Engineer: Which surface does this antibody Fv cover on its target, a phosphate ABC transporter substrate-binding protein from Pseudoalteromonas?

Target: MKIFKAIFFLTVLSSIVTTTSSAALSVVVNKNNTSELSEAQVKNIFMGKLGQFTDGTEAVPVLFEAGKGARTAFDDTVLQRNTSQVDAVWSKLIFTGRRSPPLQAKDASEVLKEISSNPKAIGYLESGDVTDSVRVLATF

Starting design: VH: QVQLVQSGAEVKKPGASVKVSCKASGYTFTDATIHWVRQAPGQGLEWMGRIDPEDGDTKYAPRLQDRVTMTRDTSTSTVYMELSSLRSEDTAVYYCARDHYLSFDYWGQGTTVTVSS VL: DVVMTQSPLSLPVTLGQPASISCKSSQSLQHSNGWTFLNWFQQRPGQSPRRLIYEVSKRDSGVPDRFSGSGSGTDFTLKISRVEAEDVGVYYCMQFKQELVTFGQGTRLEIK

Predicted starting complex, target first:
């Protein structure tokens, strides 16, 4: 009569905790656009509630196509809406003549091209896709 | 999940009015315009008009604008279409549909309205 | 007013064969910034219409890739690469311009 030594071998499983930090999102404008916007004003531009920069010049939003680039991440984290809801809001604004349709982009290179060549354009990217061709207005 | 659920079938006499309801769920009700489309037996689709549920703004098809009224109740997420001075030609299935990028991504199940003496 | 004209109005097709439906508008459907809001709907017997295609060529969620849309300006086409039995129904094009909506007359697709 003797003796179970329960040797607790604590094997440290090196769990690589992949903390999936959301990729930061950058709102970008033309390098010659010196406007400053609050986070609320950025959201209002991309929801079509605001049609201009603070100096009164027209703001032309650039949206990724549904399911492309940073579209889902921006809609979910910044606008706090799914892409179908964002599209439905824009559809209403276009139908009633309150806003012109936003510009569309298929990928980050199209956003960069549009922003760098259009002083009125405002778009967004994953922050890792930003280049020196554009100015970062806000980061989320 | 987006759903548009319409009120049940109606039988009316000529000269009466009908009011069809469309209850929306699964999205923010005031973000999207609701359209009404009808289809007479054996016929194609006819657009009747739309309502913006945010402010109640409406636009009606010119052929119907003297007889159609659209309203909404934001507290119940419901739009209504009322057609007055009914004629036998108004016998149709009436659909509500949600606007998405100047298209209709979700449709109600339809409401049959029969106008007979 | 924008008039939408579909052809053919009746389309008998053998299973597994392609089908093509034309939709023509009486005026250009292009909006500012190059957008064209031309849509295709399918209505199966006894059912509500279902969206197939929006913005000329974009397939809606859950629409099989045998459906494709194309065209520009005034001339648009819906193609089914290989017709299946479930494709029986009426197909409508729809335009959305100047706050008014009009449908084509419909094309009845039937299996021969």
């Amino acid at each position: 009569m003797k003796i179970f030594k329960a040797i607790f071998f604590l094997t440290v499983l090196s769990s690589i905790v992949t903390t999936t930090s959301s990729a930061a999102l950058s709102v970008v404008v033309n390098k010659n656009n010196t406007s400053e916007l609050s986070e609320a004003q950025v959201k209002n531009i991309f929801m079509g509630k605001l049609g201009q920069f603070t100096d009164g010049t027209e703001a032309v939003p650039v949206l990724f196509e549904a399911g492309k680039g940073a579209r889902t991440a921006f809609d979910d984290t910044v606008l706090q809406r799914n892409t179908s809801q964002v599209d439905a809001v824009w559809s209403k604004l276009i139908f009633t003549g309150r806003r012109s349709p936003p510009l569309q982009a298929k990928d980050a290179s199209e956003v960069l091209k549009e922003i760098s060549s259009n002083p009125k354009a405002i778009g967004y990217l994953e922050s890792g896709d930003v280049t020196d061709s554009v100015r970062v207005l806000a980061t989320f | 999940q987006v759903q548009l659920v319409q009120s049940g079938a109606e039988v009316k006499k000529p000269g009466a009015s009908v009011k069809v309801s469309c209850k929306a769920s699964g999205y923010t009700f005031t973000d999207a315009t609701i359209h009404w489309v009808r289809q007479a037996p054996g016929q194609g689709l006819e657009w009747m008009g739309r309502i913006d549920p945010e402010d109640g703004d409406t636009k009606y098809a010119p052929r119907l604008q003297d007889r159609v009224t659209m309203t909404r109740d934001t507290s119940t997420s419901t739009v209504y279409m009322e057609l007055s001075s009914l004629r036998s030609e108004d016998t149709a299935v009436y659909y509500c549909a949600r606007d998405h990028y100047l298209s209709f991504d979700y449709w109600g199940q339809g409401t049959t309205v029969t106008v007979s003496s | 007013d924008v008039v939408m004209t579909q052809s053919p109005l009746s389309l008998p097709v053998t299973l597994g064969q392609p089908a093509s439906i034309s939709c023509k508008s009486s005026q250009s459907l292009q909006h500012s910034n190059g957008w064209t809001f031309l849509n295709w709907f399918q209505q199966r017997p006894g059912q509500s219409p279902r969206r197939l295609i929006y913005e000329v060529s974009k397939r809606d969620s859950g629409v099989p890739d045998r459906f494709s849309g194309s065209g520009s300006g005034t001339d648009f086409t819906l193609k089914i690469s290989r017709v299946e039995a479930e494709d029986v129904g009426v197909y409508y094009c729809m335009q959305f311009k100047q706050e008014l909506v009009t449908f084509g007359q419909g094309t009845r697709l039937e299996i021969k």

Analyst: It covers a helical stretch from target Ser84 to Thr96, including charged Lys92 and hydrophobic Ile94 and Phe95, and continues along a loop to Gln104. Numbering is sequential along each chain. All structures and outcomes here are computed, with no lab measurement.

Engineer: Taking the best design so far as the reference, does heavy-chain His100Phe leave affinity intact?

Analyst: No, predicted affinity drops sharply. This CDR-H3 histidine rests against target Asp87 and hydrogen-bonds to it. The variant cannot be placed reliably, but a ring with no polar atoms is plausibly a poor neighbour for that carboxylate.

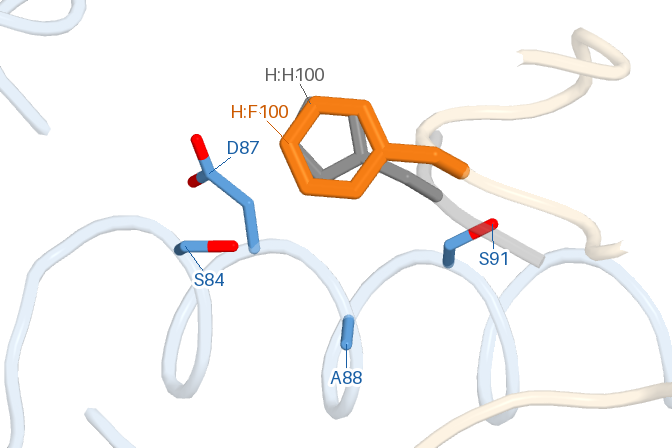
Heavy-chain His100Phe, old side chain gray and new orange, with target Ser84, Asp87, Ala88 and Ser91 in blue. Only one of the repeated predictions is pictured each time, with dashes for its possible hydrogen bonds; some don't hold up in repeat predictions, and the text doesn't count them.

Engineer: In what direction, if any, would heavy-chain Ala32Val, Asp52Glu and Leu102Tyr together move binding?

Analyst: Steeply downward, in the prediction. In the reference, heavy-chain Ala32 grazes target Ala88, heavy-chain Asp52 forms a salt bridge with target Lys92, and heavy-chain Leu102 lies against target Ile94 and Phe95. The variant has no dependable structure, and no single substitution can be blamed.

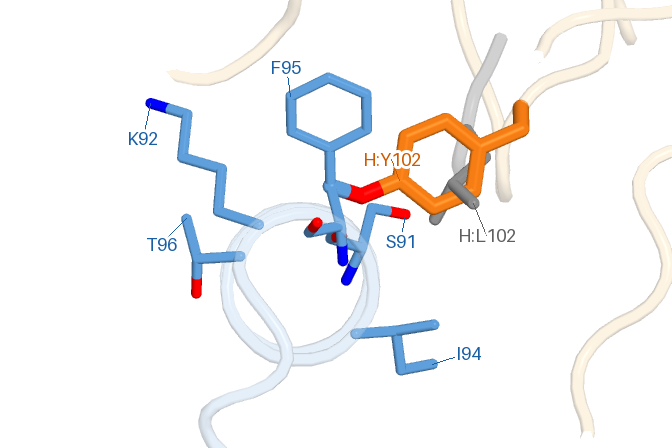
Heavy-chain Leu102Tyr with target Ser91, Ile94 and Phe95.

Engineer: Is a variant with heavy-chain Thr30Lys and Tyr101His plus light-chain Ser32Met worse at binding than the reference?

Analyst: Yes, it is predicted to be worse. Heavy-chain Thr30 hydrogen-bonds through its backbone to target Lys92, heavy-chain Tyr101 contacts target Asp87, Trp90, Ser91 and Ile94, and light-chain Ser32 brushes target Ser100 and Pro101. The new contacts are uncertain, so the cause stays open.

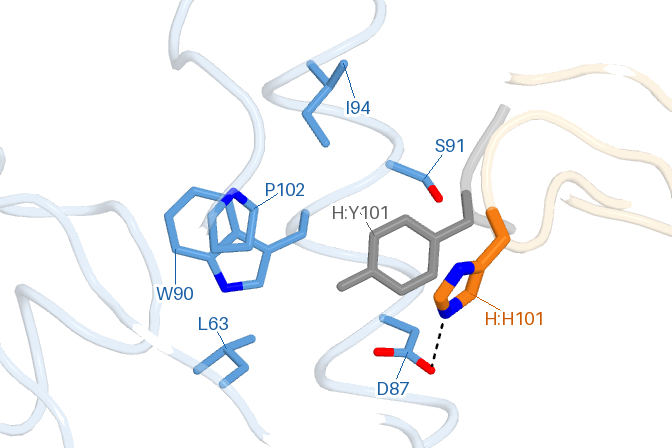
Heavy-chain Tyr101His with target Asp87, Trp90, Ser91 and Ile94.

Engineer: Can I order heavy-chain Ala32Arg without worrying about losing binding?

Analyst: No, binding is expected to drop. This CDR-H1 alanine only just reaches target Ala88. Where arginine would settle is unclear, but its long, charged side chain may suit that small nonpolar spot poorly.

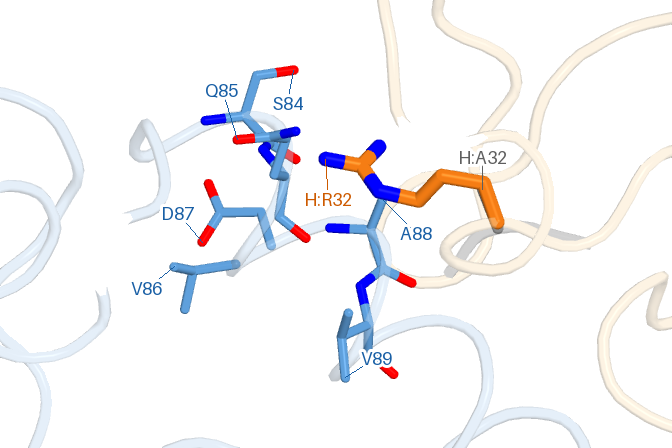
Heavy-chain Ala32Arg laid onto the reference pose, with target Ser84, Gln85 and Ala88.

Engineer: Would one anticipate weaker binding from light-chain Glu99Trp?

Analyst: No, comparable binding is predicted, and the reference stays. The CDR-L3 glutamate leans on target Phe95, which tryptophan only skims. Heavy-chain Asp55 gains a salt bridge to target Arg98, while heavy-chain Tyr101 trades contact with target Trp90 for a hydrogen bond to target Gln104. These shifts may cancel.

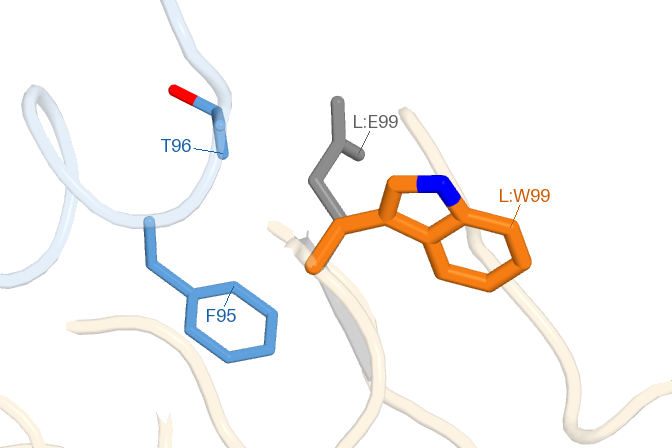
Light-chain Glu99Trp with target Phe95 and Thr96.

Engineer: Do heavy-chain Tyr27Val, Arg98Trp and Asp105Thr together leave affinity intact?

Analyst: No, computed affinity falls greatly. Of the original residues, only heavy-chain Arg98 has a steady contact, a hydrogen bond to target Ser84. The variant yields no trustworthy complex. Such an arginine and aspartate often brace the base of CDR-H3, so the loop may change shape, but the effects cannot be separated.

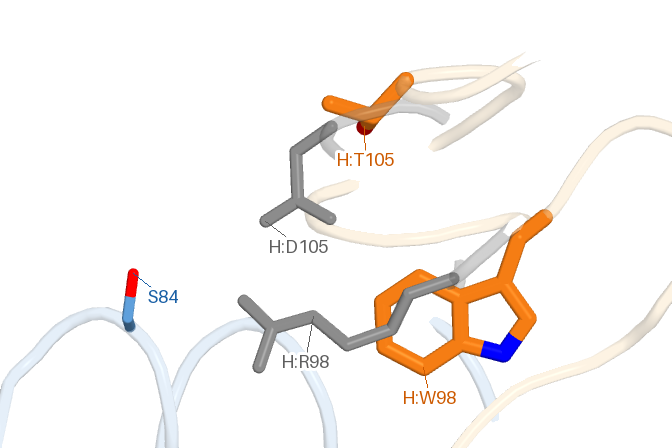
Heavy-chain Arg98Trp and Asp105Thr with target Ser84.

Engineer: Which way, if any, would heavy-chain Leu102Trp move binding?

Analyst: Far downward, by prediction. Leucine fits against the hydrophobic patch of target Ile94 and Phe95. The variant's placement is unresolved, but the much larger indole probably lacks room there.

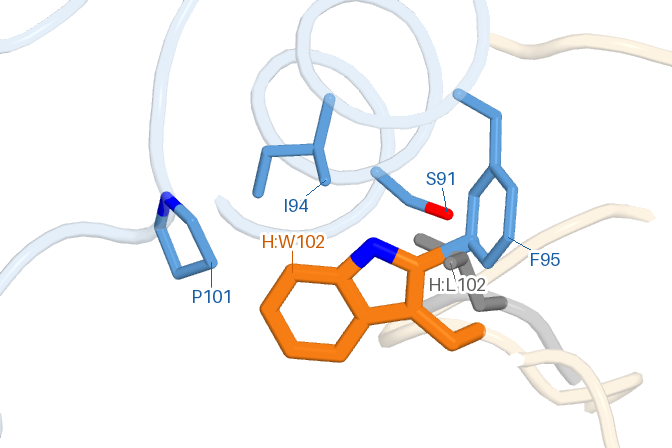
Heavy-chain Leu102Trp with target Ser91, Ile94, Phe95 and Pro101.

Engineer: Is heavy-chain Asp99His worse at binding than the reference?

Analyst: Yes, it is modelled as much worse. This CDR-H3 aspartate hydrogen-bonds to target Ser91. No reliable arrangement emerges with histidine, whose ring may be unable to reproduce that short polar contact.

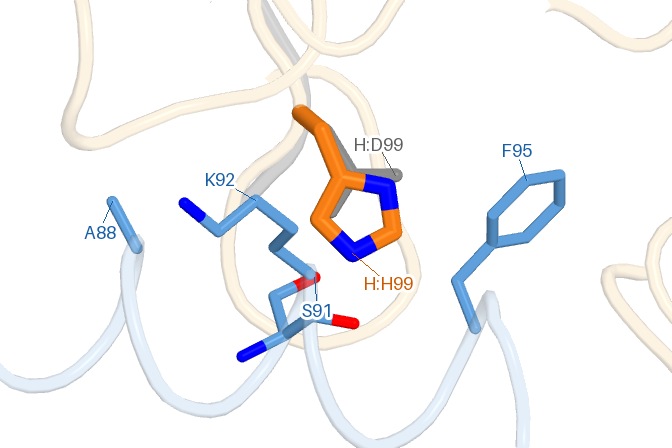
Heavy-chain Asp99His laid onto the reference pose, with target Ala88, Ser91, Lys92 and Phe95.

Engineer: Can I order heavy-chain Tyr101Pro without risking binding?

Analyst: No, a large loss is expected. The tyrosine hydrogen-bonds to target Asp87, lies along target Trp90 and Ile94, and bonds through its backbone to target Ser91. Proline's contacts are uncertain, but it restricts the backbone and could distort CDR-H3.

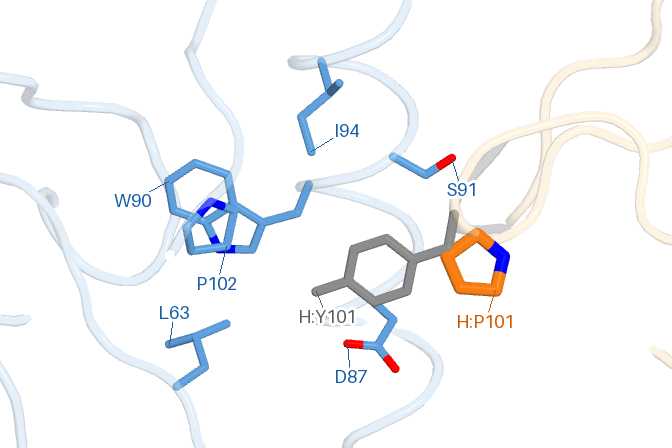
Heavy-chain Tyr101Pro with target Asp87, Trp90, Ser91 and Ile94.

Engineer: Would one anticipate heavy-chain Ala32His binding less well than the reference?

Analyst: No, far better binding is predicted, and it becomes the reference. Histidine settles against target Ala88, which alanine hardly reaches, so its flat ring may fill a gap that arginine suits poorly. Heavy-chain Thr33 now meets target Lys92, and heavy-chain Asp52 gains a salt bridge to target Arg98. Heavy-chain Arg50 shifts from target Phe95 to Thr96, and heavy-chain Tyr101 leaves target Trp90.

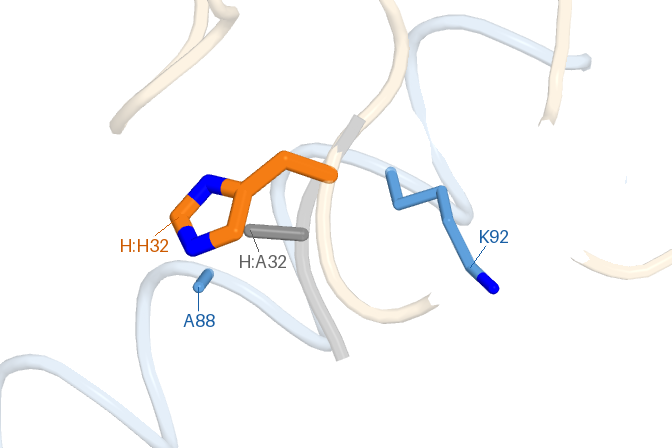
Heavy-chain Ala32His with target Ala88 and Lys92.

Engineer: Does heavy-chain Asp55Glu leave this reference's affinity intact?

Analyst: No, predicted affinity drops. The CDR-H2 aspartate forms a salt bridge with target Arg98, whereas glutamate makes only glancing contact. The charge is unchanged, so the extra length probably misplaces the carboxylate.

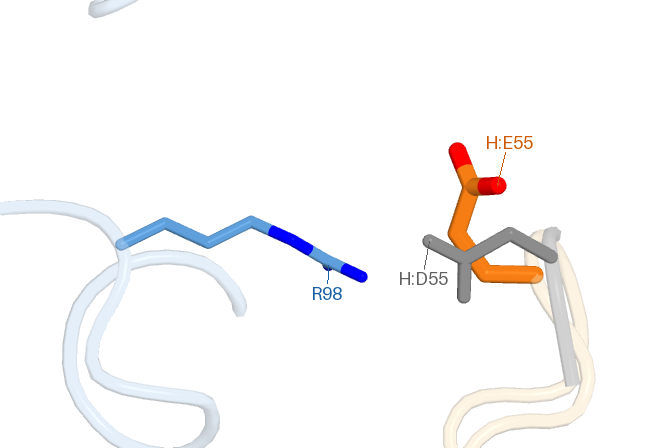
Heavy-chain Asp55Glu with target Arg98.

Engineer: In what direction, if any, would heavy-chain Asp99Ile move binding?

Analyst: Sharply downward, as computed. Isoleucine keeps contact with target Phe95 but loses the hydrogen bond and close fit to target Ser91. Light-chain contacts with target Ile94 and Pro102 also loosen, despite gains elsewhere at target Phe95 and Thr96. Together with the histidine variant, this suggests the site prefers a small hydrogen-bond acceptor.

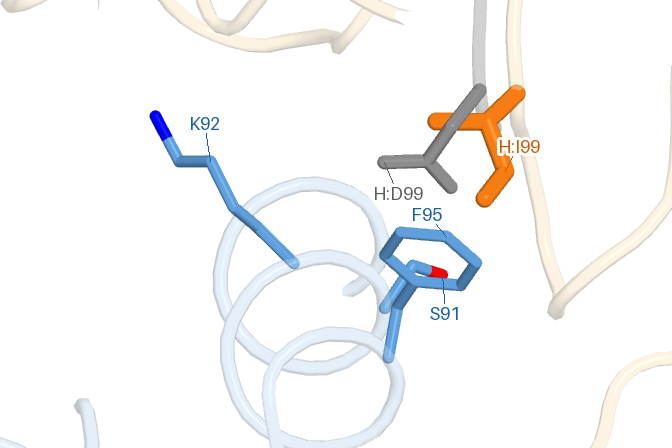
Heavy-chain Asp99Ile with target Ser91, Lys92 and Phe95.

Engineer: Is heavy-chain Thr33Glu worse at binding than the reference?

Analyst: Yes, it is predicted to be far worse. Like threonine, glutamate sits against target Lys92, without forming a salt bridge. Heavy-chain Asp52 and Asp55 lose their bridges to target Arg98, though CDR-H1 gains hydrogen bonds to target Ser84 and Gln85. A longer, negative side chain may be unwelcome near the already acidic CDR-H2.

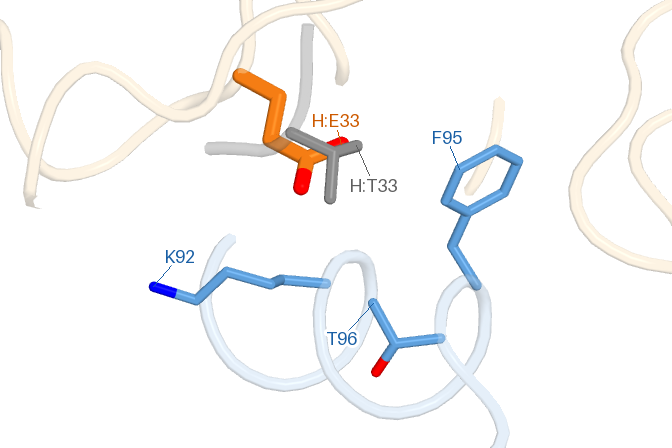
Heavy-chain Thr33Glu with target Lys92, Phe95 and Thr96.

Engineer: Can I order heavy-chain Tyr101Gln without worrying about losing binding?

Analyst: Yes, binding is expected to improve, and this becomes the reference. Glutamine keeps the backbone hydrogen bond to target Ser91 but gives up tyrosine's contacts with target Asp87 and Gln104. Heavy-chain His100 now rests against target Asp87, so removing the bulky ring may let the loop seat better.

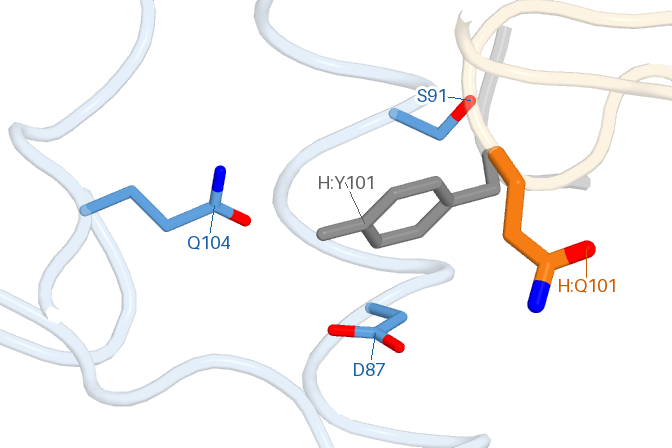
Heavy-chain Tyr101Gln with target Asp87, Ser91 and Gln104.

Engineer: Would one anticipate weaker binding from heavy-chain Thr33Ser and Gln101Asn with light-chain Phe96Val?

Analyst: No, better binding is predicted, and all three carry forward. Each side chain shrinks. Serine only grazes target Lys92, asparagine loses the backbone bond to target Ser91, and valine keeps target Phe95 but releases Ile94. Heavy-chain Trp47 and Arg50 close onto target Phe95, and heavy-chain Asp31 gains a backbone hydrogen bond to target Lys92, while heavy-chain Asp52 and Asp55 let go of target Arg98. The helix may sit more snugly, but no substitution earns separate credit.

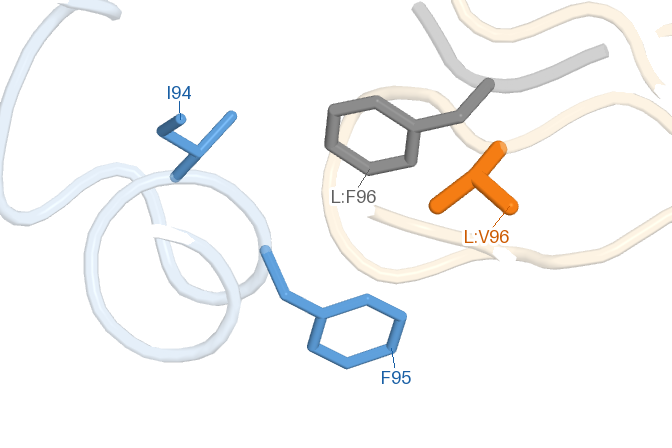
Light-chain Phe96Val with target Ile94 and Phe95.

Engineer: Does heavy-chain Leu102Phe leave affinity intact?

Analyst: No, modelled affinity drops steeply. Phenylalanine retains leucine's contacts with target Ser91 and Ile94 but loses target Phe95, as do heavy-chain Trp47 and Arg50. The salt bridges from heavy-chain Asp52 and Asp55 to target Arg98 return without compensating. The ring probably crowds target Phe95 out of its pocket.

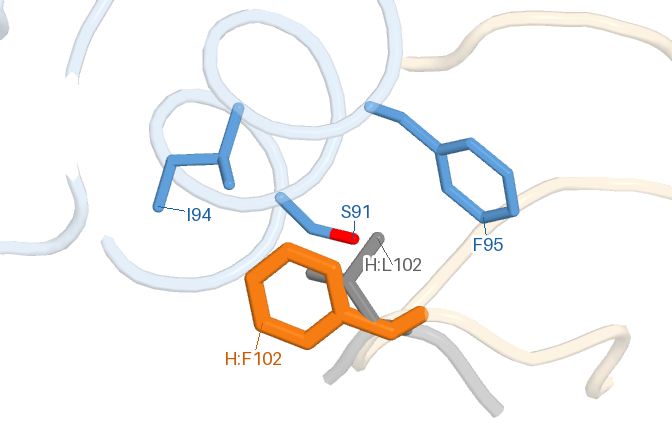
Heavy-chain Leu102Phe with target Ser91, Ile94 and Phe95.

Engineer: Which design ranks best overall?

Analyst: The one with heavy-chain Ala32His, Thr33Ser and Tyr101Asn and light-chain Phe96Val. It is predicted to bind far better than the start, with a confidently modelled interface.

Final design: VH: QVQLVQSGAEVKKPGASVKVSCKASGYTFTDHSIHWVRQAPGQGLEWMGRIDPEDGDTKYAPRLQDRVTMTRDTSTSTVYMELSSLRSEDTAVYYCARDHNLSFDYWGQGTTVTVSS VL: DVVMTQSPLSLPVTLGQPASISCKSSQSLQHSNGWTFLNWFQQRPGQSPRRLIYEVSKRDSGVPDRFSGSGSGTDFTLKISRVEAEDVGVYYCMQVKQELVTFGQGTRLEIK

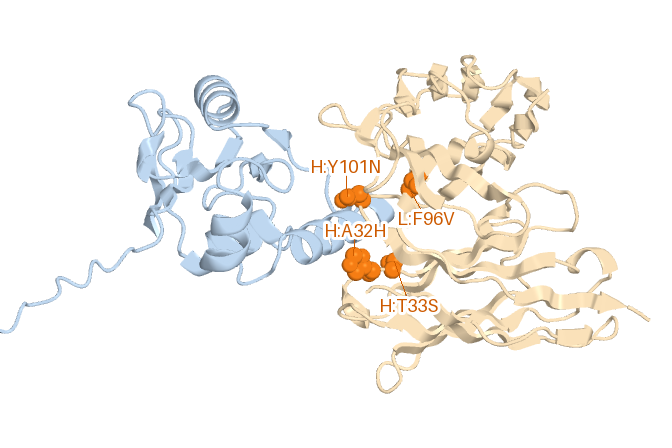
The whole final complex, target pale blue and binder pale orange, with side chains that differ from the start as orange spheres.

Engineer: What does this target want from a binder?

Analyst: The predictions favor a close-fitting pocket for target Phe95, lined by heavy-chain His35, Trp47, Arg50 and Leu102 and light-chain Val96 and Glu99. Along the helix, they favor heavy-chain His32 against target Ala88, heavy-chain Asp99 bonded to target Ser91, and histidine over phenylalanine at heavy-chain 100. Acidic heavy-chain Asp52 and Glu54 pair with target Lys92, and heavy-chain Asp57 with target Arg98. Light-chain Asn33, Trp35 and Phe37 cover the stretch from target Pro101 to Gln104.

At heavy-chain 101, they favor a modest amide side chain, although asparagine there, heavy-chain Ser33 and light-chain Val96 are supported only as a group. On the heavy chain, they argue against aromatic rings at 102, proline at 101, histidine or isoleucine at 99, arginine at 32, and glutamate at 33 or 55.